The target was PhoP, a bacterial transcriptional regulator, modelled with the sequence: MPKKILIIDDEVDLVETIKFRLESQGYQVETAYDGQEGLNKAKTIQPDLIILDVMMPKLDDYQVCRLLKFDVKFMHIKVLMLTARGQECDKNIGDDVRADAYMTKPFDGKVLLDKIAAMLKK

The starting design was a 66-residue minibinder: SRALRRLRRAFRGFRDRMRRYFRRTGKKDEELIRELEGFDPERADAEAALEAYDRFNIRFQAVLAQ

Computed backbone of the complex, before any changes:
């Protein structure tokens, strides 16, 4: 079965470019455009990996990660956070919520694909 | 294909956002604006559109950081 990825990000244009790249690699892709929608979808579809954008969302995107990672039913879901450049404070918060990896925006699409493939190996 | 049409639509939406930003703020990046207006997403295949998006977005984020 192909790996399933959920993208949680309110930037529609960015979401579509990421979705296109991932589907071209054979992934199943779902999208959500805010934290609550994303959390609900994560629990329903139980993706193998979530791409979670930290920039400018409200329902505290770190809370989305925390609510998943501190629940034994969902803690196995890999979380890649997309962060603003150079925010060490964001990294410290991400460690507290147990995100699996981070990538700063803007990013090269190939680097994103390589990161996701590595995360889904283990 | 549907996927390519969705990608092209996303590119046009991104382009419109950049245009609105430059118009609203009065900021100028003549090279970025020229490249943006010279790129035709309807003529591009997926690889070209994605490459252009990455290039424009990297430049646009640098403008936003100014």
């Amino acid at each position: 079965m192909p790996k399933k990825i959920l993208i949680i990000d309110d930037e529609v244009d960015l979401v579509e470019t990421i979705k296109f790249r991932l589907e071209s690699q054979g992934y199943q892709v779902e999208t959500a455009y805010d934290g609550q929608e994303g959390l609900n979808k994560a629990k329903t579809i139980q993706p193998d990996l979530i791409i979670l954008d930290v920039m400018m969302p409200k329902l505290d995107d770190y809370q989305v990660c925390r609510l998943l990672k501190f629940d034994v039913k969902f803690m196995h879901i890999k979380v890649l956070m997309l962060t603003a450049r150079g925010q060490e404070c964001d990294k410290n918060i991400g460690d507290d919520v147990r995100a699996d990896a981070y990538m700063t925006k803007p990013f090269d699409g190939k680097v994103l694909l390589d990161k996701i493939a590595a995360m889904l190996k283990k | 294909s549907r996927a390519l049409r969705r990608l092209r639509r996303a590119f046009r939406g991104f382009r419109d956002r950049m245009r609105r930003y430059f118009r609203r703020t009065g900021k100028k990046d003549e090279e970025l604006i020229r490249e943006l207006e010279g790129f035709d997403p309807e003529r591009a295949d997926a690889e070209a559109a994605l490459e252009a998006y990455d290039r424009f977005n990297i430049r646009f984020q640098a403008v936003l950081a100014q």

The site combined a helical surface of PhoP, bearing D13, L14, E16, T17, F20 and R21, with a neighbouring loop around P106. From binder helix 1, A3 and L7 lay against target F20, L7 also met T17, and F14 rested on D13, while R6 and R17 formed salt bridges with E16 and D13, respectively. From binder helix 3, A46, L50 and Y53 covered the same target helix, D54 paired with R21, and I58 and Q61 reached P106. All structures and binding effects described here were computed, and none was measured. Each step mutated the baseline, the best design up to that point.

In step 1, our model estimated that L7→Y/G13→E/F14→K/I58→V greatly diminished binding. The variant could not be placed reliably on the target, so its contacts were unknown. Tyrosine may have crowded the space beside target T17 and F20, but three interface residues had changed together and none could be singled out. The starting design remained the baseline.

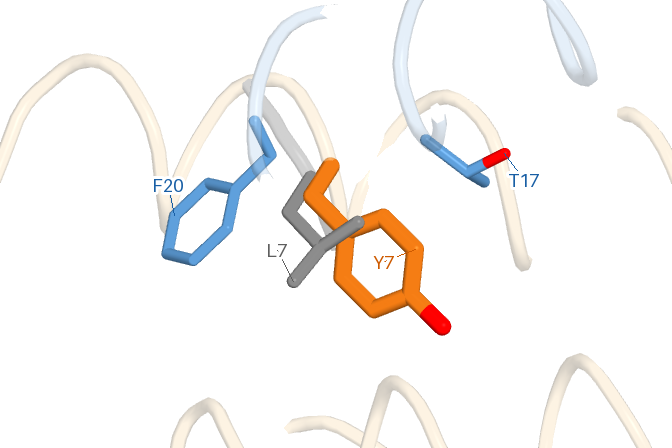
L7→Y beside target T17 and F20, with the variant overlaid on the baseline pose, the old side chain in gray, the new in orange and target residues in blue. Each close-up shows one of several predicted models, with close polar atoms joined by dashes; only those that persist from model to model count as bonds in the text.

Step 2, R6→S/L50→I, was annotated as strongly affinity-reducing in the prediction and was discarded. No dependable binding geometry emerged. Serine could not reproduce the salt bridge from R6 to target E16, and isoleucine, which branches closer to the backbone than leucine, may have fitted poorly against target T17, F20 and R21.

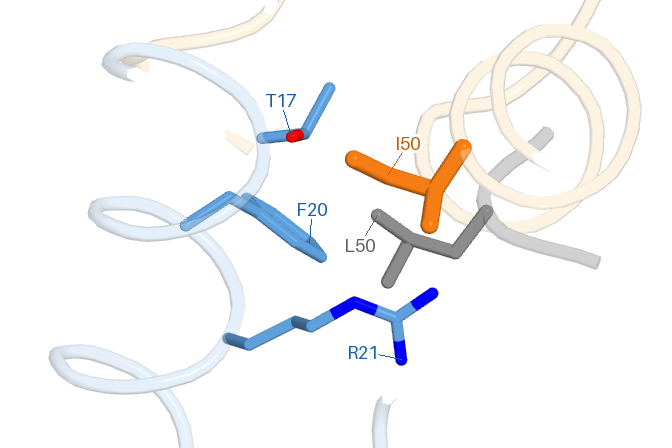
L50→I with target T17, F20 and R21.

After A46→G/Y53→N in step 3, the modelled interface was plausibly much less stable, and the baseline stood. The binder's position became uncertain. Both mutations removed nonpolar surface: the methyl group that had touched target F20, and the ring that had covered L14 and T17.

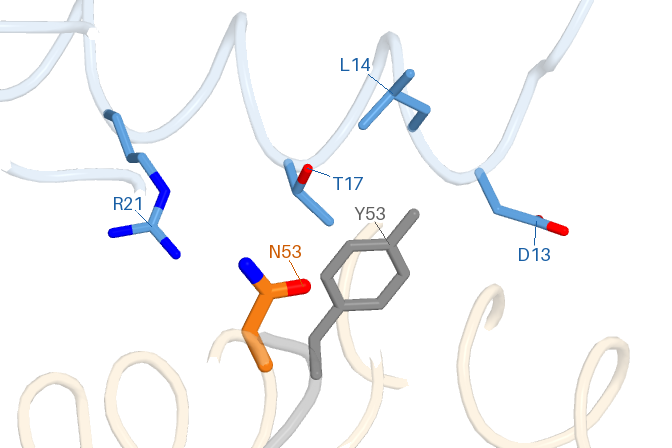
Y53→N, superposed on the baseline pose, with target D13, L14, T17 and R21.

For step 4, the model estimated that L7→M/F14→Y sharply weakened binding, and the pair was dropped. Although both mutations were chemically conservative, no reliable complex was obtained. This suggested that the fit of L7 against target T17 and F20, of F14 against D13, or both, was exacting.

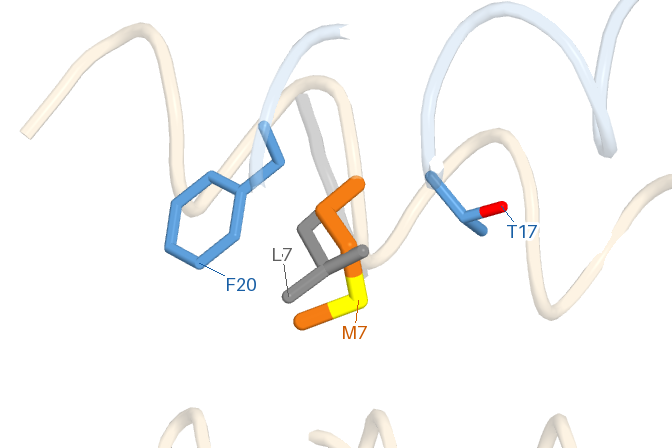
L7→M with target T17 and F20.

The predicted annotation for step 5, E42→D/I58→F, was affinity-enhancing. Binder position 42, in a loop, had no persistent target contact before or after. F58 kept the contact with target P106 and extended to F107, while binder Y53 gained contact with D13. An aromatic ring suits a proline and phenylalanine surface, making F58 the likelier contributor, although it was not tested alone. Both mutations entered the baseline.

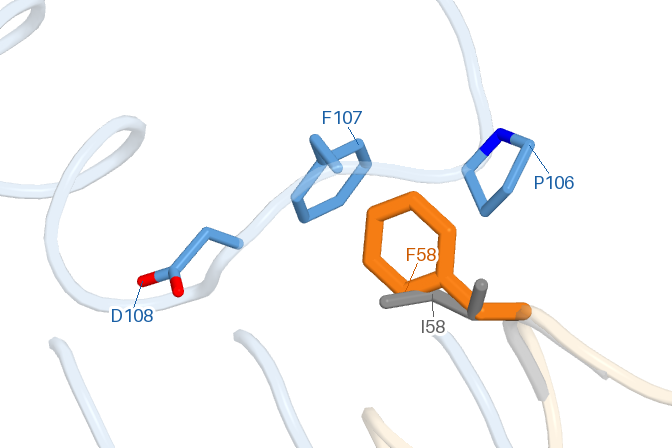
I58→F with target P106, F107 and D108.

With F14→Q in step 6, the predicted interface was plausibly far less stable, and phenylalanine was retained. This single mutation left the binding mode unresolved. F14 had contacted only target D13, which hardly explained so large a loss; its ring may also have supported the binder's own helical packing.

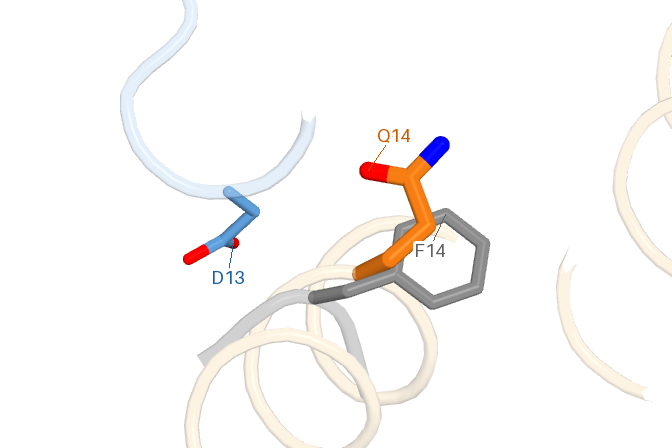
F14→Q with target D13.

In step 7, L7→M alone was estimated to diminish binding greatly and was rejected. M7 still touched target F20 but no longer reached T17. Hydrophobicity was therefore apparently insufficient, and leucine's branched shape seemed to be needed to span both residues.

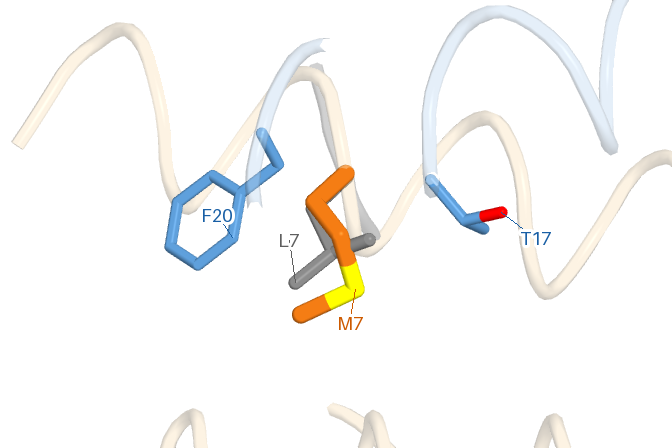
L7→M alongside target T17 and F20.

Step 8, R6→D/Y53→F/N57→T/F58→V, was classed computationally as strongly affinity-reducing and was not kept. Its placement was too uncertain to read, but the baseline contacts suggested several costs. Aspartate put a negative charge where R6 had paired with target E16, phenylalanine lacked the hydroxyl through which Y53 now hydrogen-bonded to D13, and valine offered less surface to P106 and F107. Binder N57 had only grazed P106.

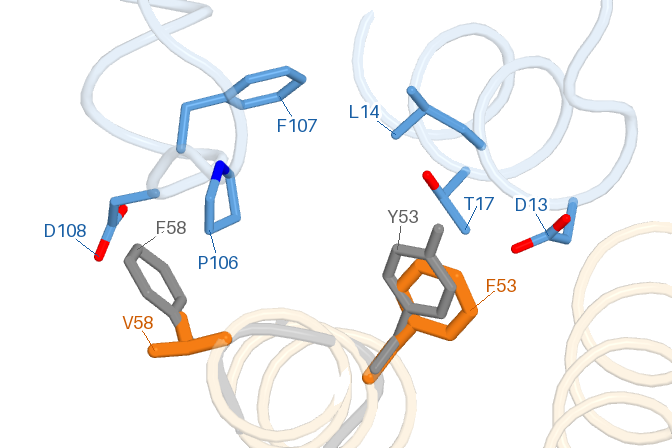
Y53→F and F58→V, overlaid on the baseline pose, with target D13, L14, T17, P106, F107 and D108.

The modelled interface after L7→V/F14→L/L50→F/Q61→Y, step 9, was plausibly much less stable, leaving the baseline unchanged. The model found no convincing arrangement of the two chains. Shortening L7 while enlarging L50 may have spoiled their shared fit around target T17 and F20, although the mutations facing D13 and P106 could also have contributed.

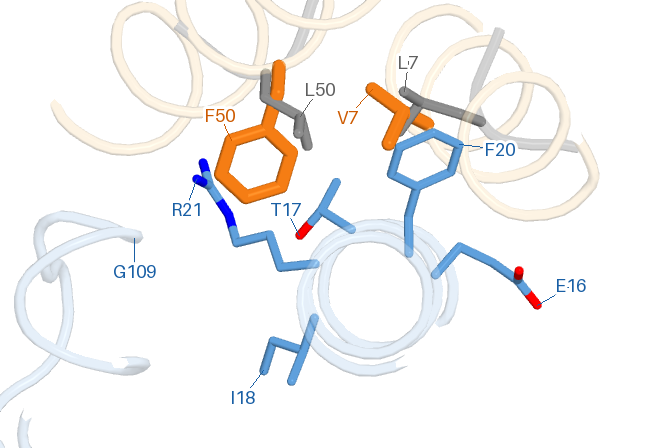
L50→F and L7→V, superposed on the baseline pose, with target E16, T17, I18, F20, R21 and G109.

In step 10, our model estimated that L7→K/Y53→H severely diminished binding, and neither mutation was adopted. The complex was again poorly defined. Lysine brought a charge to the contact with target F20, and the shorter histidine probably could not both cover L14 and T17 and reach D13.

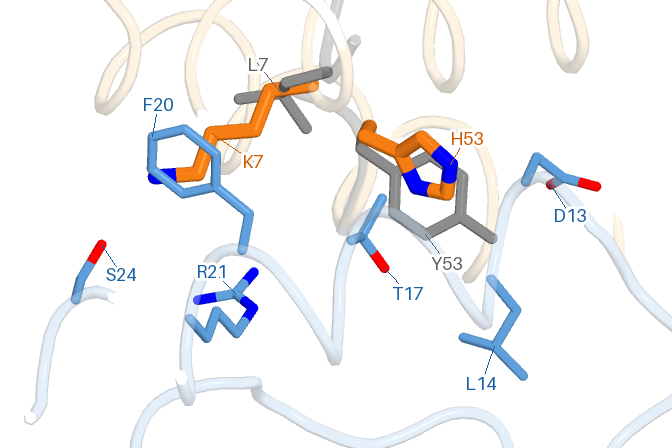
Y53→H and L7→K, overlaid on the baseline pose, with target D13, L14, T17, F20, R21 and S24.

Step 11, R5→A/G13→M/D45→T/Q61→H, was annotated as a predicted gain in affinity. Binder positions 5 and 45 remained without steady target contacts, and H61 lay against target P106 as glutamine had. M13 added a nonpolar contact with target V12, where glycine had offered none, and may also have steadied helix 1. The individual contributions could not be separated, and all four were carried forward.

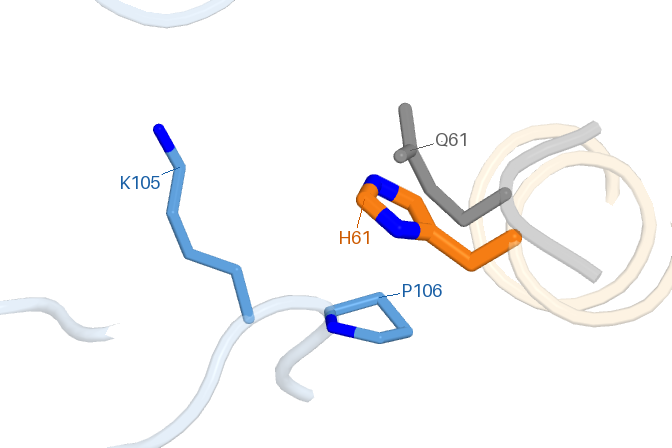
Q61→H with target K105 and P106.

After L4→H/F14→Y/L50→I/N57→I in step 12, the computed interface was plausibly far less stable, and the variant was set aside. It lacked a trustworthy bound structure. Binder L4 and N57 had only brushed target F20 and P106, so suspicion fell more on F14, beside D13, and on L50, against T17, F20 and R21.

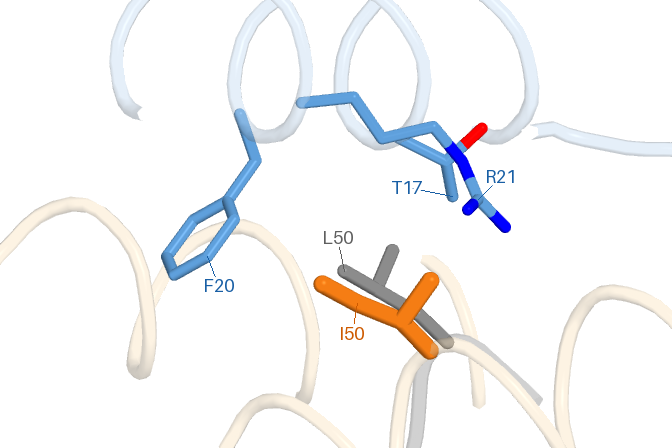
L50→I, superposed on the baseline pose, with target T17, F20 and R21.

For step 13, the model estimated that R6→K/L7→W/F14→E/Y53→H greatly reduced binding, and the baseline was kept. No well-defined complex resulted. Lysine preserved the charge facing target E16, but tryptophan may have been too bulky beside F20, glutamate risked repulsion from D13, and histidine shortened the ring system over L14 and T17.

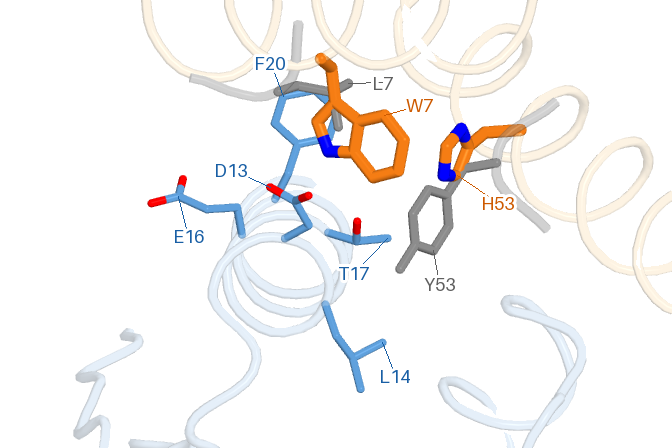
L7→W and Y53→H with target D13, L14, E16, T17 and F20.

The annotation predicted for step 14, A49→I, was affinity-enhancing, and the mutation joined the baseline. Neither side chain contacted the target consistently, so the contacts did not explain the gain. Isoleucine might have improved packing within the binder, supporting the adjacent L50 in helix 3.

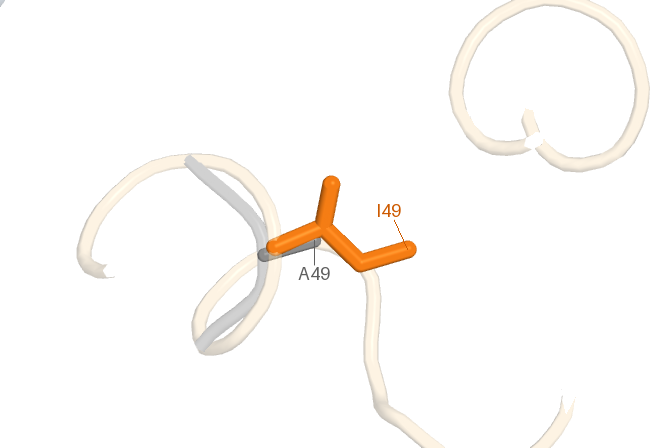
A49→I, with no target residue close enough to be drawn.

With A3→V/A46→Q/L50→I/F58→L in step 15, the predicted interface was plausibly much less stable, and the mutations were discarded. The binder could not be located with any certainty. Both alanines had sat against target F20, where larger residues may have lacked room. The variant also reshaped L50 and removed the ring that by then touched target P106, F107 and D108.

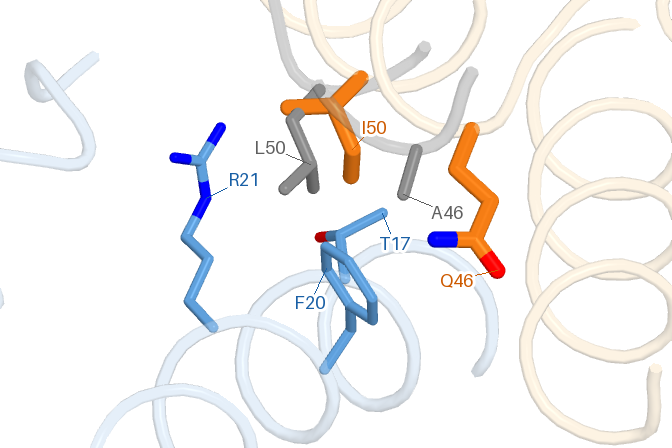
L50→I and A46→Q with target T17, F20 and R21.

In step 16, our model estimated that L4→T/A10→V/M13→Q/H61→E markedly diminished binding, and the variant was rejected. T4 still skimmed target F20, and V10 retained alanine's contacts with D13 and E16. However, Q13 lost the contact with target V12, and E61, though still against P106, placed a negative charge near E11. Binder L7 also lost contact with T17, as had happened at that position in step 7. Lost packing and charge repulsion may both have contributed.

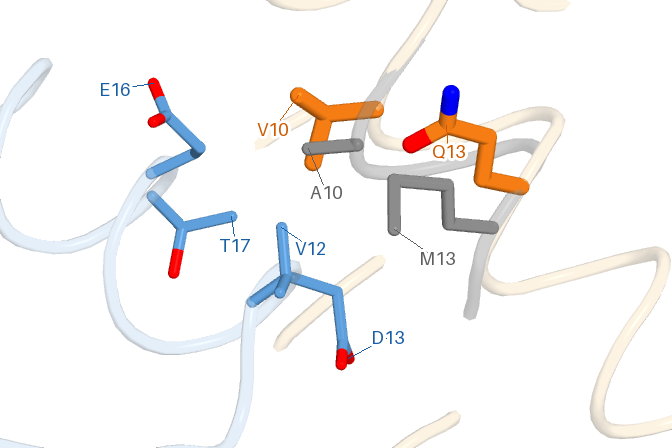
A10→V and M13→Q with target V12, D13, E16 and T17.

The best design was the baseline from step 14, which carried R5→A/G13→M/E42→D/D45→T/A49→I/I58→F/Q61→H. It was predicted to bind far better than the start, through a confidently modelled interface, and had the sequence: SRALARLRRAFRMFRDRMRRYFRRTGKKDEELIRELEGFDPDRATAEAILEAYDRFNFRFHAVLAQ

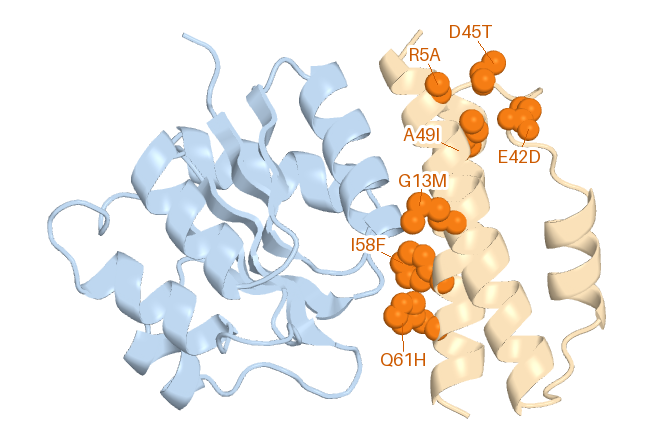
The final complex, with the target in pale blue, the binder in pale orange and side chains that differ from the start as orange spheres.

Overall, the predictions favored preserving the central interface and adding nonpolar contact at its edges. Single mutations gave the firmest support to binder L7, spanning target T17 and F20, to F14 beside target D13, and to I49 away from the target. Combined mutations were consistent with a need for leucine at binder position 50, tyrosine at 53 and small residues at 3 and 46. Binder R6, R17 and D54 complemented target E16, D13 and R21, although R17 and D54 were never varied. At the edges, the favored designs placed an aromatic residue at 58 against target P106 and F107, methionine at 13 against V12, and histidine at 61 against P106. The predictions argued against reshaping the residues around target T17 and F20, even conservatively, and, less directly, against acidic side chains near target E11, D13 or E16.